Substitutions in a Minibinder Against a DUF2132 Domain-Containing Protein

The target is a DUF2132 domain-containing protein from Pseudomonadota.

Target sequence: MSAPQPKNPTHGVTLEQMLNQLVGHYGWPELGRRIQIRCFNHDPSVKSSLAFLRRTPWARQQVEDLFVALKTRPQTPAGSGVDSRPRLFAKKSS

Starting binder sequence: SPSLEELLVYNALDLLLEMMGIEEPSDEQVERIAEVLRRHPKMEEAVKRAEGLSPKDMQKVVKELAKDAMLEVVKAVKEVLAEEQ

Structure prediction before any mutation:
């Protein structure tokens, strides 16, 4: 790797930090639907989830994959998702 | 992404550790529990039941598998503890 290109958005990010961000974005219920981990659906907490993730490589990978998807998307925040056209006169329809 | 079997193994393992009050299992305990679950007579049936289930219904299969395997898992944990002495 030649430069500090963003080879992996998880570089320098702890598993705890990734989980905190995912919970903040999706919430526990949606996160539990996306990743079938018992601890996301039963008394969820970052601490208990980290314990499970540390011993469960496939679950850790799913969390990392979801985190990468969150960080590399053009951005799903509603802030830009609906407006793709100039606001000249096109906005007068509704 | 994990196979359905691996999903069931680790979710049932998590539940079993909770039921036994083990917060920080050793690596050997985790591996032994996972092995017991993978080879459990009910695992094949559990995998078939888990196909296509919603996350909520999946938790039912996990709970039943954990209960079915509890005695064998307890034995395995005790064996590991004896070996660690």
């Amino acid at each position: 790797m030649s430069a500090p290109q963003p080879k992996n958005p998880t570089h320098g990010v702890t598993l705890e930090q990734m989980l905190n961000q995912l919970v903040g974005h999706y919430g526990w219920p949606e996160l539990g639907r996306r990743i079938q981990i018992r601890c996301f659906n039963h008394d969820p907490s970052v601490k208990s989830s980290l314990a499970f993730l540390r011993r469960t490589p496939w679950a850790r990978q799913q969390v990392e994959d979801l985190f990468v998807a969150l960080k590399t998307r053009p951005q799903t925040p509603a802030g830009s998702g609906v407006d793709s056209r100039p606001r000249l006169f096109a906005k007068k329809s509704s | 992404s994990p196979s359905l079997e691996e999903l069931l193994v680790y979710n049932a393992l998590d539940l079993l550790l909770e039921m036994m009050g083990i917060e920080e299992p050793s690596d050997e305990q985790v591996e032994r529990i996972a092995e017991v679950l993978r080879r459990h007579p009910k695992m094949e049936e559990a995998v078939k039941r888990a196909e296509g289930l919603s996350p909520k219904d999946m938790q039912k299969v996990v709970k039943e598998l954990a209960k079915d395997a509890m005695l064998e898992v307890v034995k395995a944990v005790k064996e590991v503890l004896a070996e660690e002495q």

All structures and effects on binding described here are computed rather than measured, and may be mistaken.

(1) Glu6Leu, in the binder's first helix, is inferior to the starting design by the score. Neither sequence yields a reliable model of the complex, so the result cannot be traced to any contact.

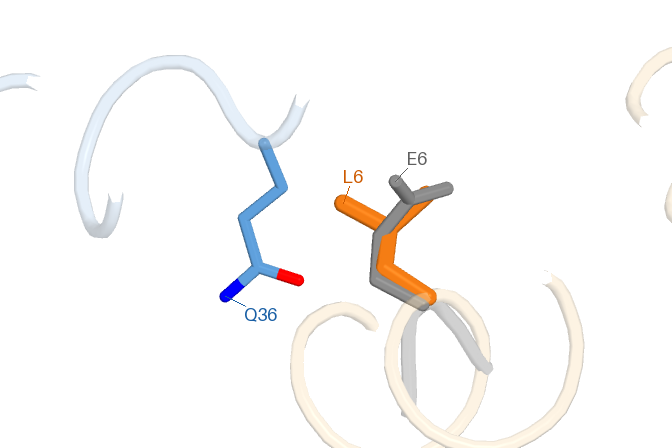
Glu6Leu near target Gln36, with the old binder laid onto the new pose, the old side chain in gray, the new one in orange and target residues in blue. Each close-up shows one of several predicted models, with close polar atoms joined by dashes; the text follows the consensus of the predictions, so the two can differ.

(2) Pro55Ile, in the binder's fourth helix, leaves predicted affinity about the same. The binder's placement stays uncertain, and the starting design remains the current lead.

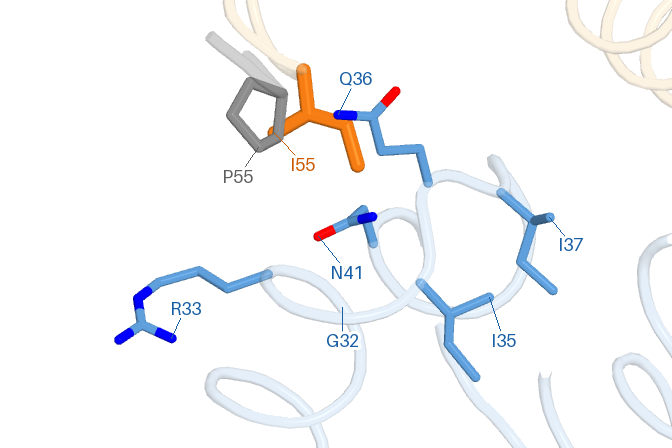
Pro55Ile with target Gly32, Arg33, Ile35, Gln36, Ile37 and Asn41.

(3) Tyr10Asn is expected to hurt binding. It trades an aromatic ring in the first helix for a small amide, but with no dependable pose before or after, contacts offer no explanation.

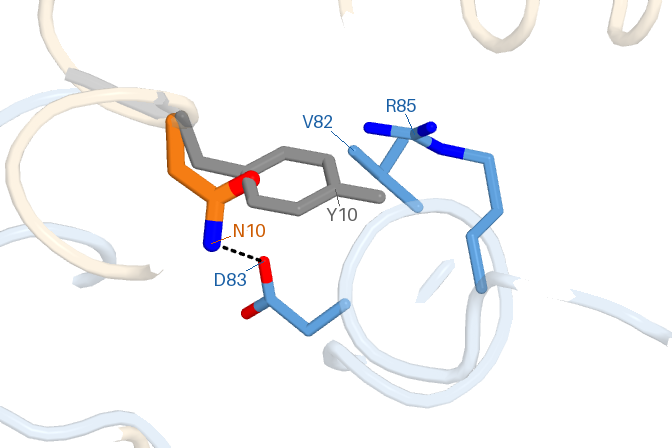
Tyr10Asn near target Val82, Asp83 and Arg85, with the old binder laid onto the new pose.

(4) Gln59Phe, in the fourth helix, is predicted to boost binding greatly. A well-defined complex appears for the first time, with the new ring lying against target Gln36, Ile37, Arg38, Asn41 and His42. Although most of these residues are polar, their backbone and side-chain carbons offer a surface that a rigid, nonpolar ring can cover, which probably anchors the binder. This variant becomes the current lead.

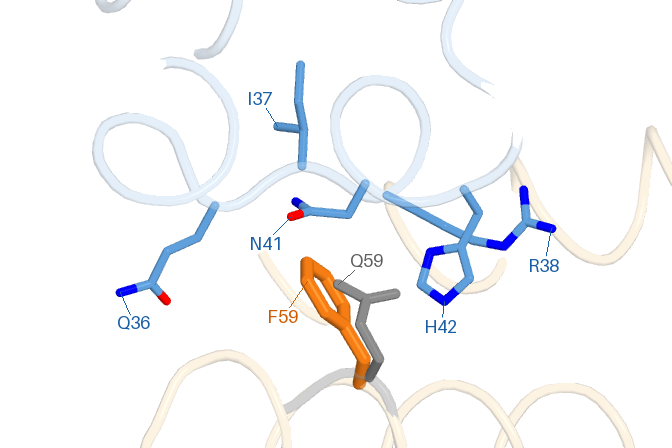
Gln59Phe with target Gln36, Ile37, Arg38, Asn41 and His42.

(5) Phe59Tyr makes little difference to predicted affinity. The tyrosine forms hydrogen bonds to target Asn41 and the backbone of Ile37, and keeps the phenylalanine's contacts except that with Gln36. Elsewhere, binder Leu7 settles against target Trp58. The new bonds may only repay the cost of taking a hydroxyl out of water, and Phe59 is retained.

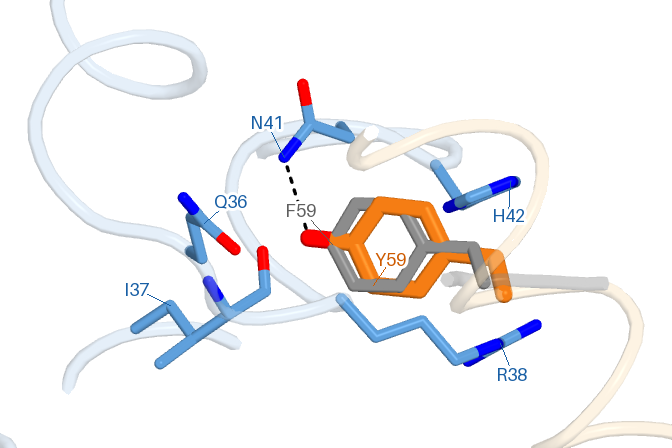
Phe59Tyr with target Gln36, Ile37, Arg38, Asn41 and His42.

(6) With Pro2Phe, in the loop at the binder's N-terminus, predicted affinity decreases. Both proline and phenylalanine rest against target Trp58, so the larger ring finds no additional partner. The contacts do not account for the decline, though the rigidity of proline may be useful just ahead of the first helix.

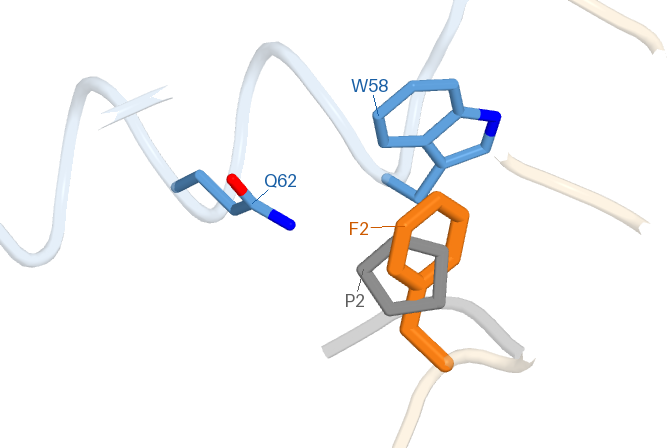
Pro2Phe with target Trp58 and Gln62, with the old binder laid onto the new pose.

(7) Asp14Asn, in the first helix, is predicted to diminish binding. The aspartate forms salt bridges with target Arg38 and Arg55 while touching Phe52. Asparagine keeps the Phe52 contact but replaces both bridges with a hydrogen bond to Arg38. Because the two side chains are nearly the same shape, the negative charge is the likely reason that aspartate suits this site.

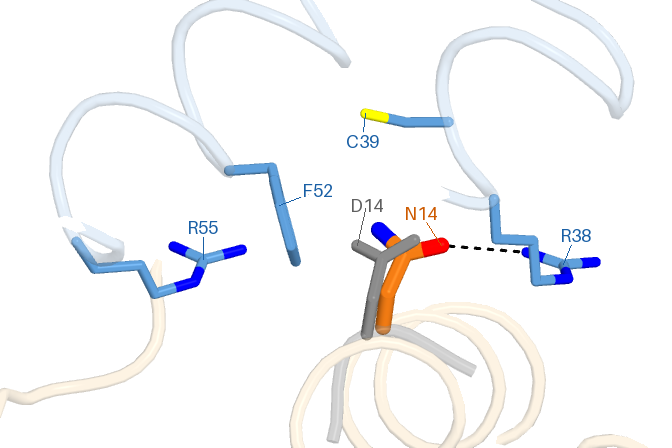
Asp14Asn with target Arg38, Cys39, Phe52 and Arg55.

(8) Leu17Gln, also in the first helix, is far inferior to the current lead by the score. The leucine lies against target Arg55, whereas with glutamine the complex can no longer be modelled with confidence. A nonpolar side chain plausibly suits the hydrocarbon stem of the arginine, and it may also support the binder's own fold.

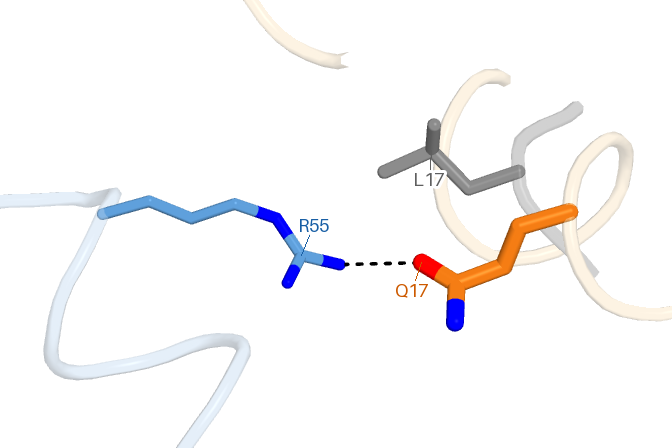
Leu17Gln with target Arg55.

(9) Predicted affinity increases sharply with Leu7Tyr. The leucine, in the first helix, only grazes target Gln36 and Trp58. Tyrosine makes full contact with both and adds a hydrogen bond to the Gln36 backbone. Its longer reach appears to close a gap, supplying an aromatic neighbor for the tryptophan and a polar tip for the exposed main chain. The variant, carrying Tyr7 and Phe59, becomes the current lead.

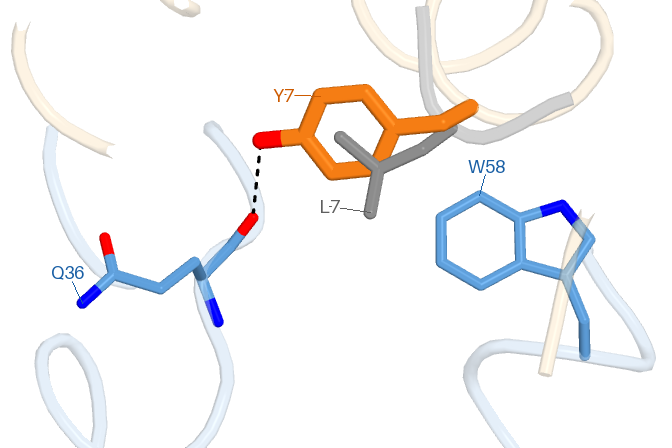
Leu7Tyr with target Gln36 and Trp58.

(10) Lys63Glu, in the fourth helix, is about level with the current lead by the score. Neither side chain engages the target consistently, which probably explains why reversing the charge matters so little. Lys63 stays.

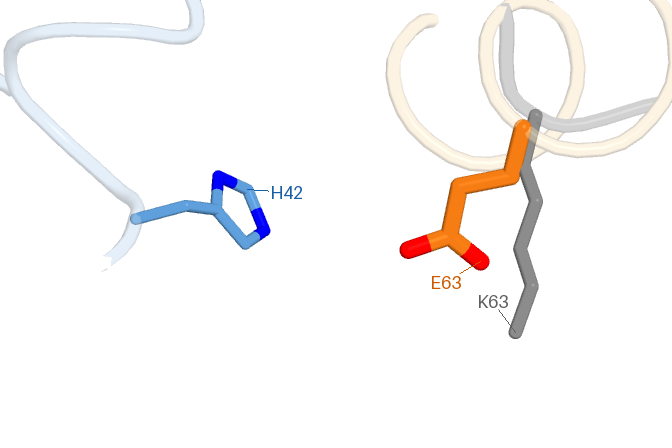
Lys63Glu with target His42.

(11) Leu15Ile is expected to hurt binding. Both isomers touch target Arg38 from the first helix, so the contacts leave the difference unexplained. Isoleucine branches closer to the backbone and is somewhat less favorable in helices, which could contribute.

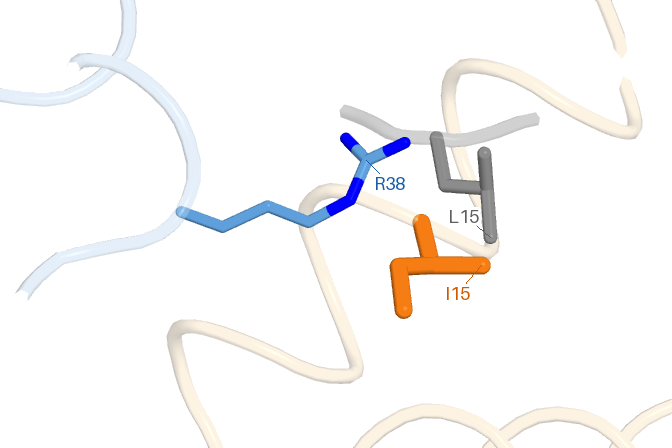
Leu15Ile with target Arg38.

(12) Tyr7Ser lowers predicted affinity. Serine loses both the packing and the backbone hydrogen bond at target Gln36, and only brushes Trp58. Together with the earlier leucine, this suggests that neither a short hydroxyl-bearing side chain nor an aliphatic one can do the work of tyrosine.

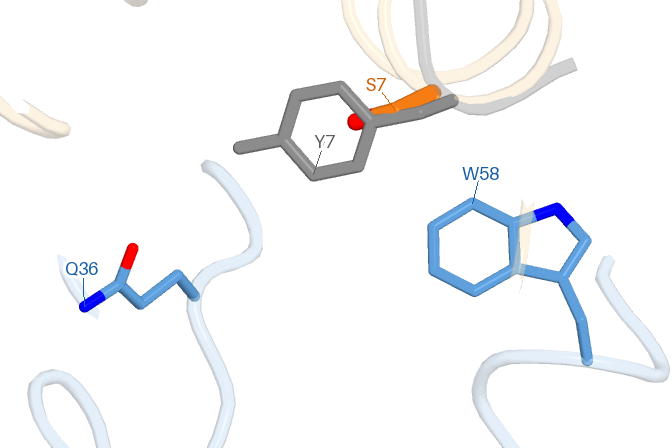
Tyr7Ser with target Gln36 and Trp58.

(13) Phe59Tyr, now made alongside Tyr7, is predicted to diminish binding severely. As before, the tyrosine hydrogen-bonds to target Asn41 and the Ile37 backbone and gives up contact with Gln36. These similar contacts do not explain why a substitution that was neutral alongside Leu7 is now so costly. Possibly Tyr7, which also engages Gln36, leaves the binder less free to adjust around the extra hydroxyl.

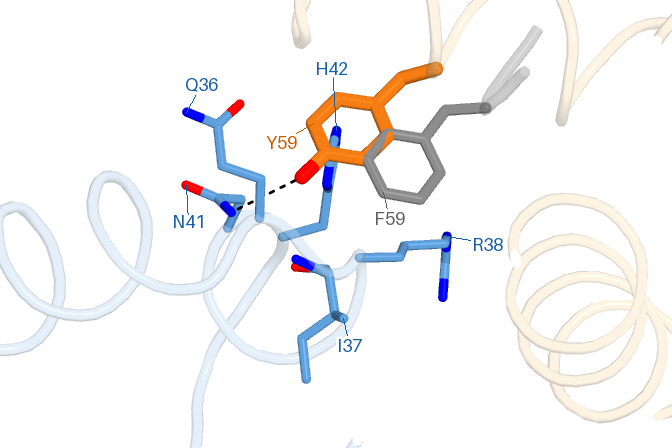
Phe59Tyr with target Gln36, Ile37, Arg38, Asn41 and His42.

(14) Asp14Gly causes a steep decrease in predicted affinity. The side chain that joined target Arg38 and Arg55 and touched Phe52 is gone, and the binder has no reliable placement. The penalty is larger than with asparagine, perhaps because glycine removes packing and hydrogen bonding as well as charge, and tends to loosen a helix.

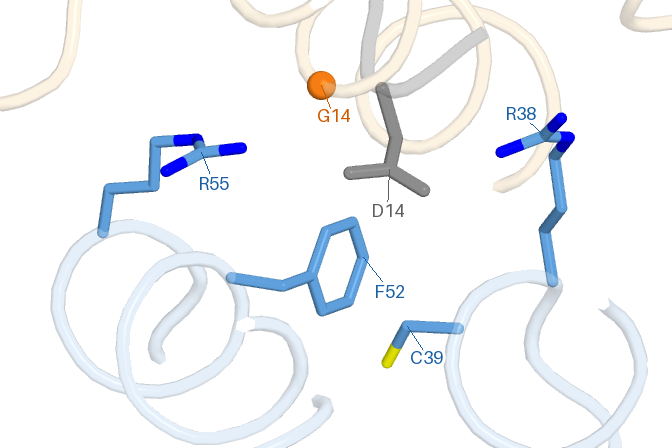
Asp14Gly with target Arg38, Cys39, Phe52 and Arg55.

(15) Leu13Met, in the first helix, is superior by the score. Like the leucine, methionine makes only marginal contact with target Arg55, but a salt bridge appears between Glu23, in a binder loop, and target Lys47. The benefit may therefore be indirect, with the flexible side chain letting the binder settle differently. Met13 is carried forward in the current lead.

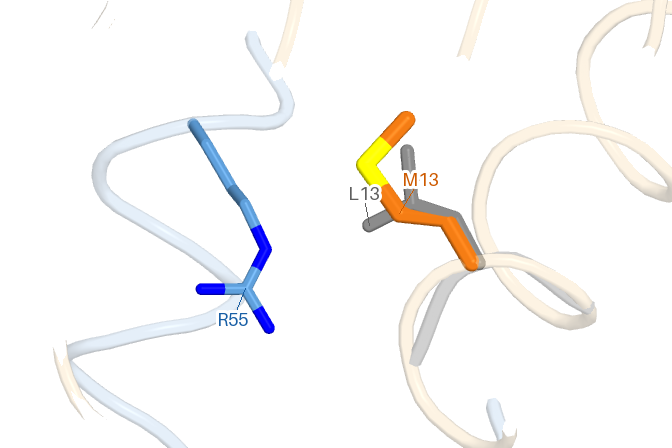
Leu13Met with target Arg55.

(16) Asp14Gly, repeated with Met13 present, is expected to hurt binding greatly. This time a pose is obtained, in which glycine lacks both salt bridges and scarcely reaches target Phe52 and Arg55. Binder Asn11 also loses its packing against target Arg38. Binder Tyr10 gains contact with target Trp58, and binder Glu18 is no longer close to the like charge of target Asp43, but these changes evidently do not compensate. Asp14 is retained.

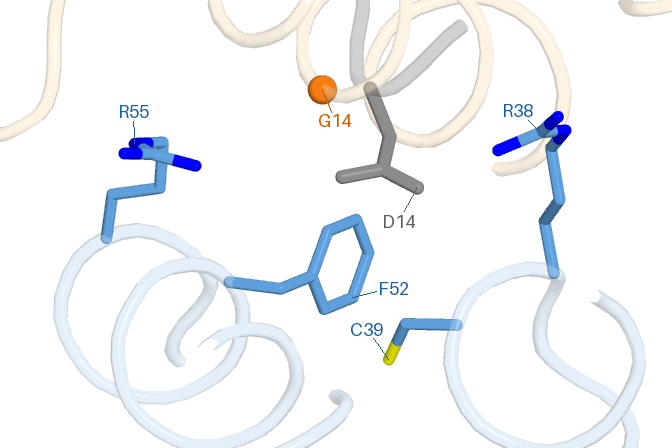
Asp14Gly with target Arg38, Cys39, Phe52 and Arg55.

The best design overall is variant 15, which combines Leu7Tyr + Leu13Met + Gln59Phe. It is far superior to the starting design by the score, and its interface is modelled with confidence.

Final binder sequence: SPSLEEYLVYNAMDLLLEMMGIEEPSDEQVERIAEVLRRHPKMEEAVKRAEGLSPKDMFKVVKELAKDAMLEVVKAVKEVLAEEQ

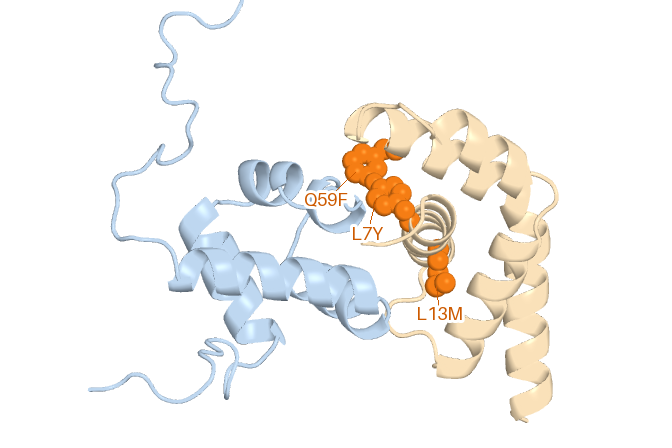
The final complex, with the target in pale blue, the binder in pale orange and the side chains that differ from the start as orange spheres.

The predictions favor a binder that presents two aromatic anchors and a well-placed negative charge to this target. Binder position 59 is best served by phenylalanine, covering target Ile37, Arg38, Asn41 and His42. Position 7 favors tyrosine, which reaches both target Trp58 and the Gln36 backbone. Position 14 favors aspartate, bridging target Arg38 and Arg55 beside Phe52. Around these, the preferred residues are proline at 2, leucine at 15 and 17, and methionine at 13, although the last two positions make little or no direct contact in the final model.

That model also places binder Tyr10 against target Phe52 and Thr56, binder Pro25 and Val30 against target Arg55, and binder Pro55 against target Gln36. Binder Asn11 hydrogen-bonds to the target's Arg38 backbone, and binder Glu18 and Glu23 pair with target Arg38 and Lys47, respectively. None of these contacts was tested by substitution in a well-defined complex.

The predictions argue against neutralizing or removing the side chain at position 14, placing a polar amide at 17, shrinking residue 7, or using tyrosine at 59 once Tyr7 is present. They also disfavor phenylalanine at 2 and isoleucine at 15, which reach no new partner on the target.